Designing a minibinder against THEM4

The target is the acyl-coenzyme A thioesterase THEM4 from Desulfuromonadaceae.

Target sequence: MTIQHSSLTERIANHDHCIMCGELNQLSLRLKFVPDGGGGVSAPFLGNSLLQGYDGILHGGVISSLLDAAMTHCLFQHKIEAVTGELLVKFVAPVPYGSALMVRGWLVGATPPLYLLRAELLYGGSLMASAEAKFMQRFSNNALY

Starting binder sequence: MRRVRVEIEADNEGDEEEYYEVIFRFEIENDRDLIEFFLYEFDRVQYEVRDFTRVEVTIRFFN

Modelled complex:
Amino acid sequence: MTIQHSSLTERIANHDHCIMCGELNQLSLRLKFVPDGGGGVSAPFLGNSLLQGYDGILHGGVISSLLDAAMTHCLFQHKIEAVTGELLVKFVAPVPYGSALMVRGWLVGATPPLYLLRAELLYGGSLMASAEAKFMQRFSNNALY
Amino acid sequence: MRRVRVEIEADNEGDEEEYYEVIFRFEIENDRDLIEFFLYEFDRVQYEVRDFTRVEVTIRFFN
């Protein structure tokens, strides 16, 4: 155990399977993903000033986390526990913080234990960012990873 | 301990003379180490590439 991470690690350990979902919850984002009728999931999201990066723009790490969360929850909807192995994010347009957003995620392909997903972040129907990801299925709550 | 590689690329589509690339390689024990990368390194790079028309980030995890 290193001194630099002991207390922060304890706070993060209570978060779910998503790489960044715990940080989103600490910021009170309360993402509520629901099925979207097409096999994917979606959630509304409203950013606040604590989430900004530069010049009133939503932090790129938050955007990436929203996209990853949508894809992770899509797999969860299919009862698949998986971890992100590779994430590609395209930043299409800067997003002002405080924007009312919708994040979506859906399955593109499956060759177990590999799953291919895509996600989009939308503002009023306009694409603000997108992601593609490769997820690797986990078969238990095994801590040997 | 997992190894992480983050590659950030930016360009203006169709303009071969403007190109930006940086690669980070580091190890993480938990999600907090990755959050620290986003707070300090990624945020700075995102500012540096803010005027490019195409920005892509690839994050890969290794065992």
């Amino acid at each position: 155990m290193t001194i630099q991470h002991s207390s922060l690690t304890e706070r993060i350990a209570n978060h779910d399977h998503c790489i960044m979902c715990g940080e989103l919850n600490q910021l009170s984002l309360r993402l509520k993903f629901v099925p979207d009728g097409g096999g994917g999931v979606s959630a509304p999201f409203l950013g606040n000033s604590l989430l900004q990066g530069y010049d009133g723009i939503l932090h790129g790490g938050v955007i990436s986390s929203l996209l990853d969360a949508a894809m992770t929850h899509c797999l969860f909807q299919h009862k698949i526990e998986a971890v992100t192995g590779e994430l590609l994010v395209k930043f299409v347009a800067p997003v002002p913080y405080g924007s009312a957003l919708m994040v979506r995620g859906w399955l593109v392909g499956a060759t177990p234990p590999l799953y291919l997903l895509r996600a989009e972040l939308l503002y009023g129907g306009s694409l603000m960012a997108s992601a593609e990801a490769k997820f690797m299925q986990r078969f238990s709550n095994n801590a040997l990873y | 301990m997992r190894r992480v590689r983050v590659e950030i690329e930016a360009d203006n589509e169709g303009d071969e003379e403007e190109y930006y690339e940086v690669i980070f390689r580091f190890e993480i024990e938990n999600d907090r180490d990755l959050i620290e990368f986003f707070l300090y390194e990624f945020d700075r790079v995102q500012y540096e590439v803010r005027d490019f028309t195409r920005v892509e980030v690839t994050i890969r995890f290794f065992n």

None of these binders has been made or tested; all structures and effects on binding are predictions.

1. What happens when the binder takes two mutations, I to Y at position 35 and R to I at position 50? In the starting design, the first baseline, helix residue I35 rests against target M20 and loop residue R50 against target Y54. The variant is far inferior by the score and has no reliable placement on the target. Tyrosine may be too bulky beside M20, or isoleucine too short to reach Y54.

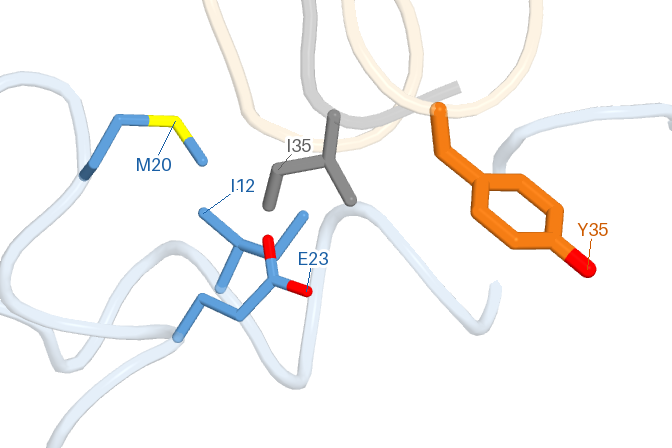
I to Y at position 35, overlaid on the baseline pose, with the old side chain gray, the new one orange and target I12, M20 and E23 blue. Here and below, any dashes link polar atoms that lie close in one sampled model; the text counts only contacts that most of the models share.

2. How does R to D at position 60 fare? R60, on the binder's third strand, forms a salt bridge with target E86. By the score, this design is far inferior. Its bound position is uncertain, but a negative charge in place of a positive one probably turns attraction to E86 into repulsion.

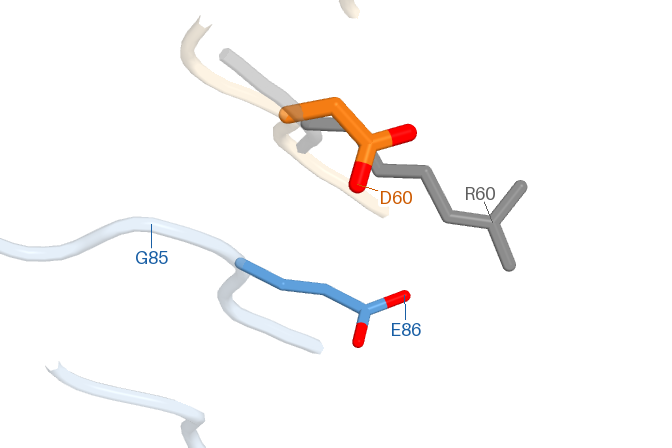
R to D at position 60, beside target G85 and E86.

3. What comes of pairing D to G at position 43 with V to A at position 57? Binder D43 touches target H59, while V57 lies against target F91 and shares a backbone hydrogen bond with target V89. The pair proves far inferior by the score, and no dependable complex emerges. Glycine may loosen the helix, and alanine may leave F91 poorly covered.

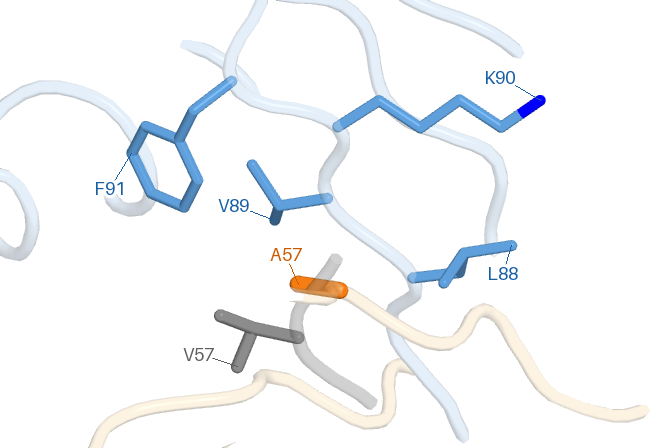
V to A at position 57, overlaid on the baseline pose near target L88, V89, K90 and F91.

4. What is the effect of R to I at position 50 with I to M at position 59? Binder R50 contacts target Y54, and I59 meets target L87 through both packing and a backbone hydrogen bond. The result is far inferior by the score, with its placement unresolved. The mutation shared with round 1 is a suspect, but a flexible methionine could also suit the strand less than isoleucine does.

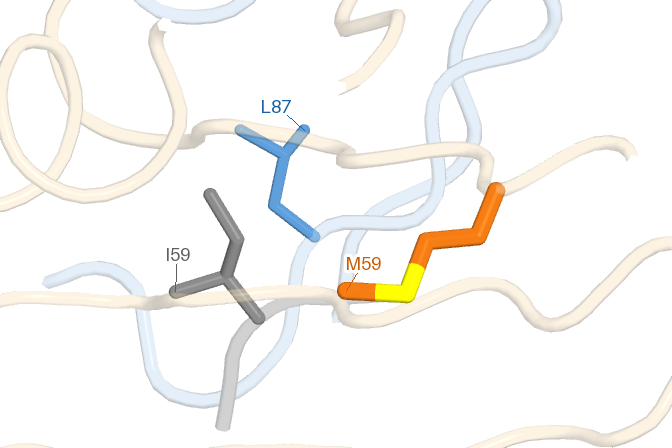
I to M at position 59, overlaid on the baseline pose beside target L87.

5. Does Q to E at position 46 make a difference? From the binder's helix, Q46 touches target Y54 and hydrogen-bonds to the backbone of target G60. This mutation leaves the design far inferior by the score and without a trustworthy pose. Glutamate has nearly the same shape, so the likely cause is its added charge or its inability to donate a hydrogen bond.

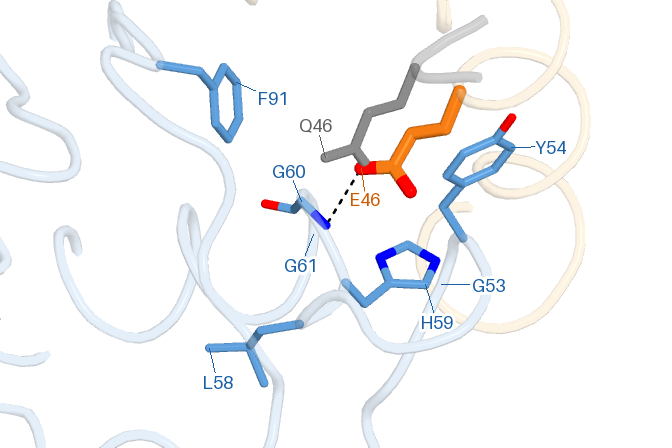
Q to E at position 46, among target residues including Y54, H59 and G60.

6. What follows from Y to E at position 40 with T to R at position 58? Binder Y40 has no lasting target contact, and strand residue T58 only grazes target E86, L87 and L88. The variant is superior by the score and becomes the baseline. R58 lies against E86 and L88 and forms a salt bridge with E86, while E40 makes no steady contact. Arginine's reach and charge offer a plausible explanation, although this round does not separate the two mutations.

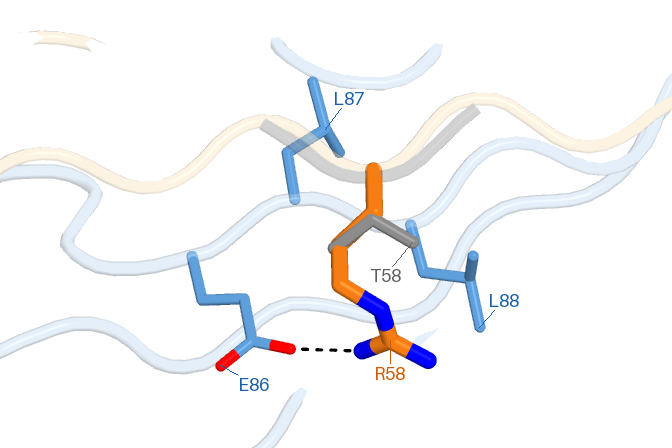
T to R at position 58, with target E86, L87 and L88.

7. How does the new baseline respond to D to S at position 43 and R to T at position 58? Binder D43 touches target H59, and R58 engages target E86 and L88. The two designs are about level by the score, so the baseline stays. S43 gains a hydrogen bond to H59, and binder Q46 gains one to the backbone of target L58, but T58 gives up the salt bridge. The gains and the loss may cancel.

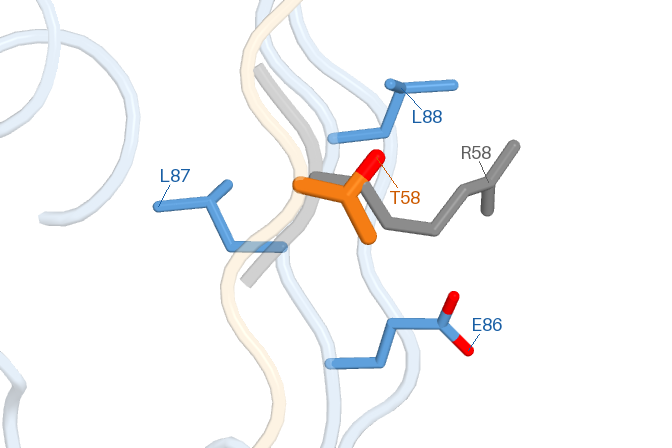
R to T at position 58, with target E86, L87 and L88.

8. What does D to T at position 43 do on its own? The binder's aspartate sits against target H59 without a hydrogen bond. By the score the threonine design is superior, and it is carried forward. T43 hydrogen-bonds to H59, while binder Q46 adds contact with H59 and a hydrogen bond to the backbone of target L58. Serine gives the same two bonds, suggesting that a small hydroxyl side chain suits this target loop.

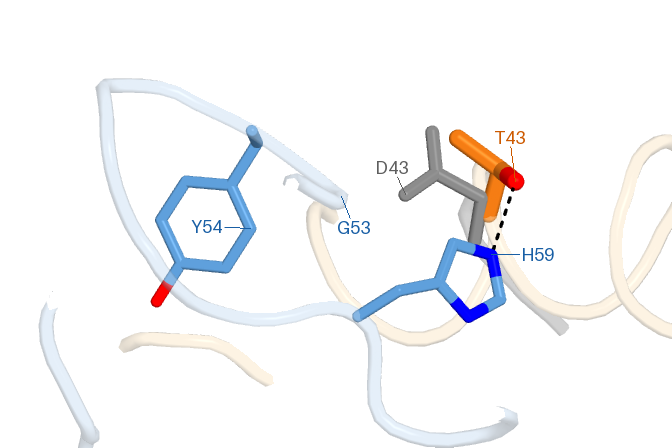
D to T at position 43, near target G53, Y54 and H59.

9. With R58 and T43 now in the binder, how does R to D at position 60 turn out? Binder R60 still has its salt bridge to target E86. The variant is far inferior by the score. D60 puts a negative charge close to E86, and R58 also loses its packing against that residue. This supports the repulsion inferred in round 2.

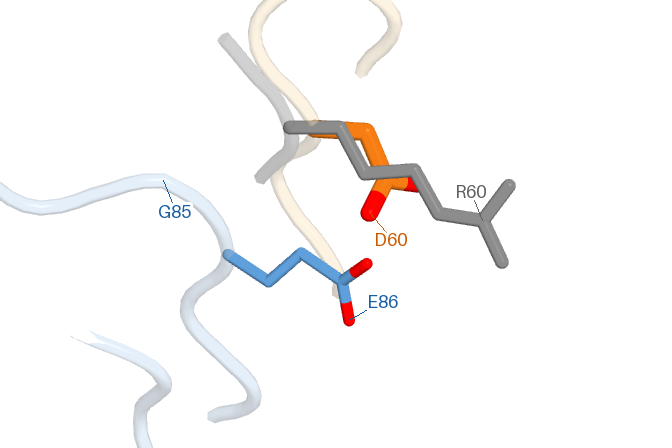
R to D at position 60, shown with target G85 and E86.

10. Where do R to P at position 32 and Y to G at position 47 lead? Both sites are in the binder's helix, where R32 forms a salt bridge with target E23 and Y47 leans on target Y54. They give a design far inferior by the score that cannot be placed with confidence. Two contacting side chains are gone, and both replacements tend to destabilize helices, so either mutation could be responsible.

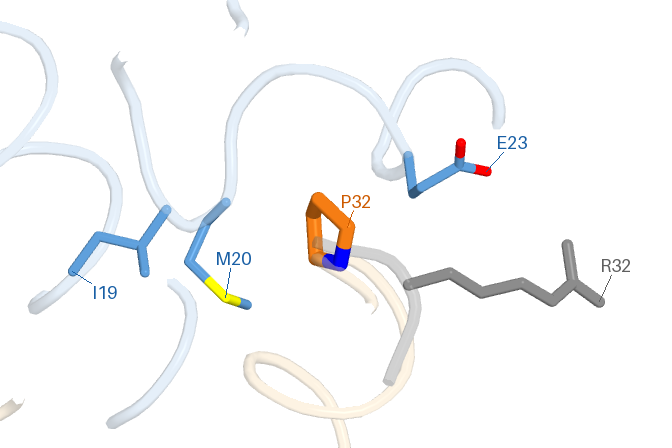
R to P at position 32, overlaid on the baseline pose near target I19, M20 and E23.

11. What about F to V at position 42 with T to I at position 43? Binder F42 touches target H59, G60 and F91, and T43 hydrogen-bonds to H59. This combination is far inferior by the score. The binder shifts, with V42 touching only G60 and I43 resting on target G53 and H59. Binder L39 gains contact with H59, but Q46 loses its own, and F38 loses its backbone hydrogen bond there. Removing the ring, the hydroxyl or both probably unsettles the fit around H59.

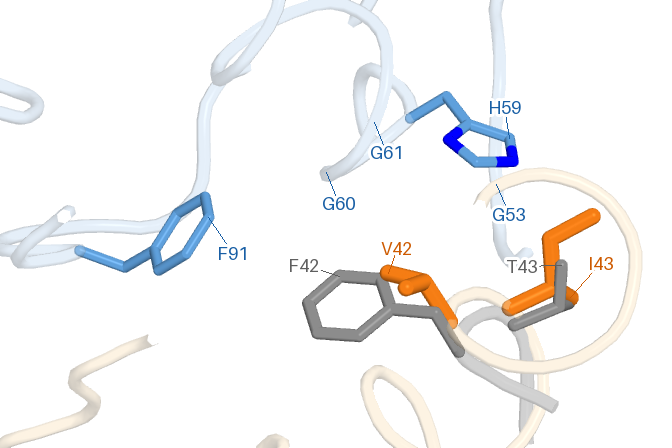
F to V at position 42 and T to I at position 43, with target G53, H59, G60, G61 and F91.

12. How do R to P at position 58 and F to M at position 61 affect the design? Binder R58 contacts target E86 and L88, while F61 covers target T84 and G85 and pairs with the G85 backbone. By the score, the variant is far inferior, and no clear binding arrangement is predicted. Proline cannot form the salt bridge to E86 and may distort the strand; methionine's share is unknown.

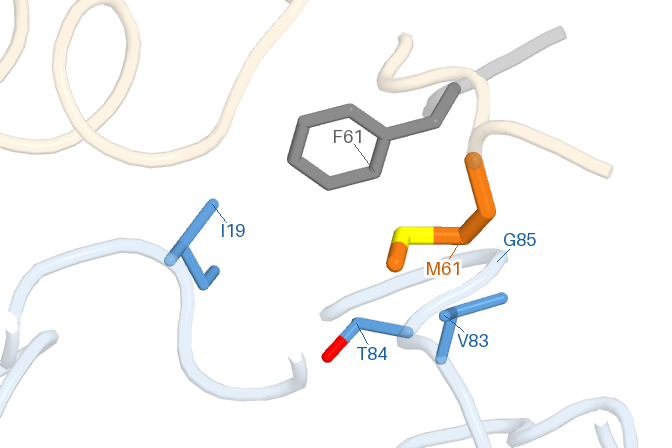
F to M at position 61, overlaid on the baseline pose near target I19, V83, T84 and G85.

13. What if R to H at position 58 accompanies F to M at position 61 instead? Again, binder R58 starts against target E86 and L88, and F61 against target T84 and G85. This pair is also far inferior by the score. In a shifted pose, H58 touches only L88, M61 keeps T84 and the backbone bond but no longer packs against G85, and binder I35 loses contact with target E23. The missing salt bridge, the missing phenyl ring or both may explain the result.

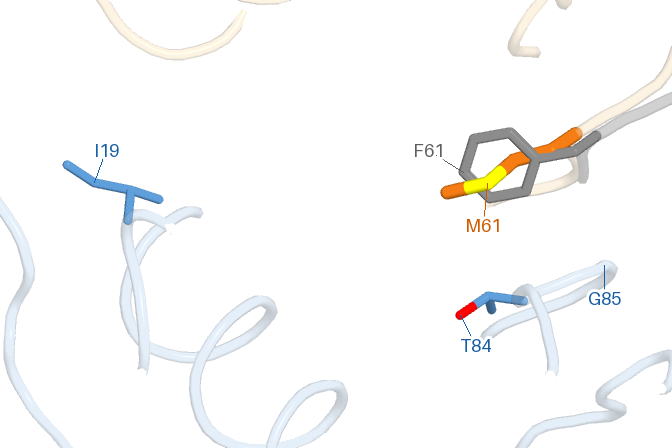
F to M at position 61, with target I19, T84 and G85.

14. What results from L to K at position 34 with F to I at position 61? Binder L34 meets target I19, and F61 lies over target T84 and G85. The design comes out far inferior by the score, with no settled pose. Lysine may bring a charge into a nonpolar contact, and isoleucine may cover the flat surface at G85 less well than a ring.

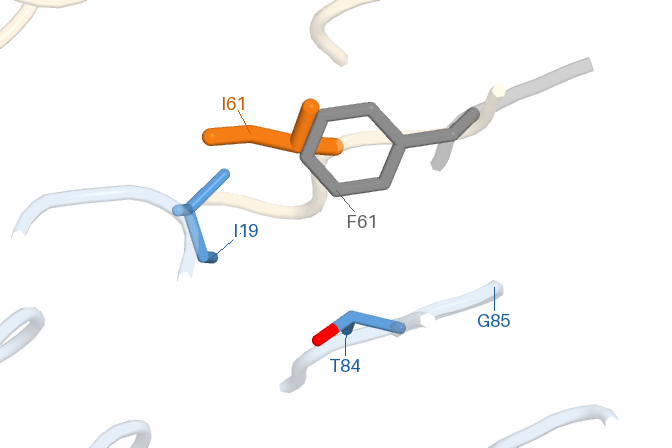
F to I at position 61, overlaid on the baseline pose near target I19, T84 and G85.

15. How does Q to E at position 46 fare in the present baseline? Binder Q46 now touches target Y54 and H59 and hydrogen-bonds to the backbones of target L58 and G60. As in round 5, the glutamate design is far inferior by the score and its placement is unreliable. The site appears to need a neutral amide, which can both donate and accept hydrogen bonds.

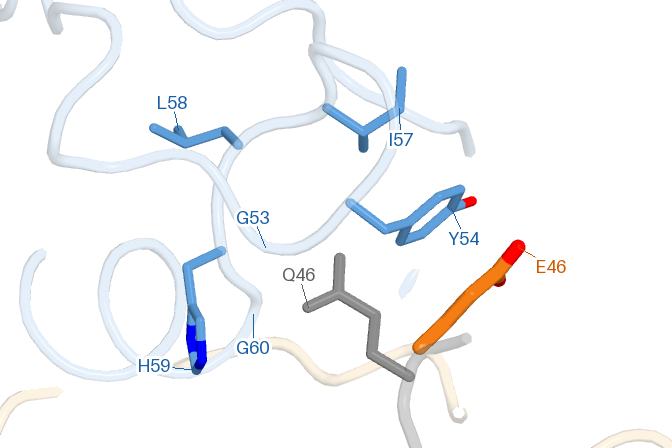
Q to E at position 46, overlaid on the baseline pose among target residues including Y54, L58, H59 and G60.

16. What happens with D to E at position 31 and E to W at position 56? In the binder, helix residue D31 touches target I19 and strand residue E56 touches target K90. Superior by the score, this variant becomes the baseline. W56 spans target L88 and K90, whereas E31 has no persistent target contact. The broad indole ring probably helps by covering nonpolar surface, though neither mutation is tried alone.

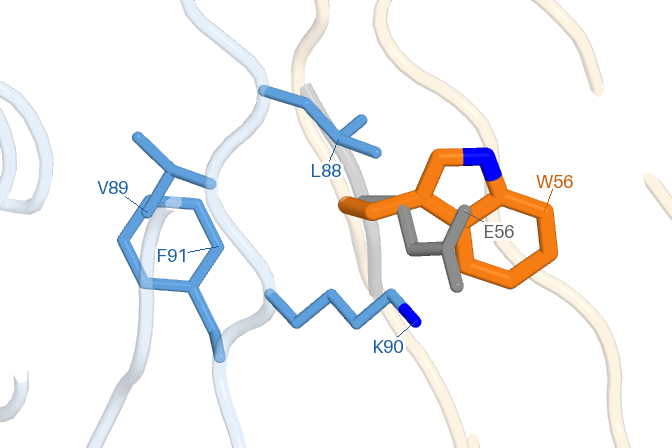
E to W at position 56, with target L88, V89, K90 and F91.

17. What does F to I at position 42 change? The binder's phenylalanine contacts target H59, G60 and F91. The isoleucine design is far inferior by the score. I42 keeps H59 and G60 but misses F91, and binder Q46 loses contact with H59. Valine also misses F91 in round 11, suggesting that this position needs the reach of the aromatic ring.

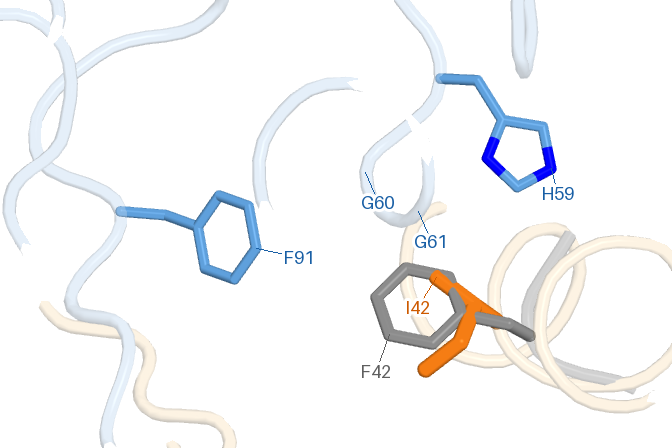
F to I at position 42, with target H59, G60, G61 and F91.

The best design is the baseline from round 16, which is far superior to the start by the score and has a confidently predicted interface. It carries D to E at position 31, Y to E at position 40, D to T at position 43, E to W at position 56 and T to R at position 58.

Final binder sequence: MRRVRVEIEADNEGDEEEYYEVIFRFEIENERDLIEFFLEEFTRVQYEVRDFTRVWVRIRFFN

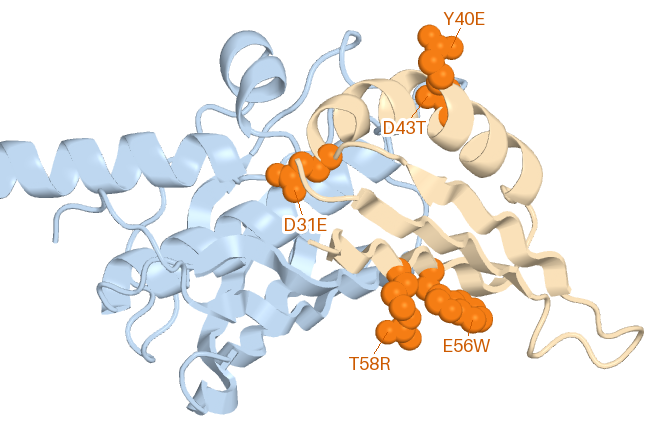
The whole final complex, with the target pale blue, the binder pale orange and the side chains that differ from the start as orange spheres.

The predictions favor a binder that pairs a strand with the target's sheet. Binder V55, V57, I59 and F61 make backbone hydrogen bonds to target F91, V89, L87 and G85, respectively, and supply nonpolar packing. Between them, the favored design has a large aromatic at position 56, over target L88 and K90, and arginines at positions 58 and 60, beside target E86. Both arginines touch E86 in the final model, though only R58 forms a salt bridge.

On the binder's helix, the predictions favor phenylalanine at position 42 to reach target F91, a small hydroxyl residue such as threonine at 43 for target H59, and glutamine at 46 for the target backbone at L58 and G60. Nonpolar L34, I35 and F38 on the binder cover target I19 and M20, while Y47 and R50 meet target Y54, although none of these five is mutated alone.

The clearest things to avoid in the binder are an acidic residue at position 46 or 60 and a smaller, branched side chain at 42. On the weaker evidence of paired mutations, the predictions also discourage replacing F61 or R50 and putting proline or glycine into the segments that meet the target.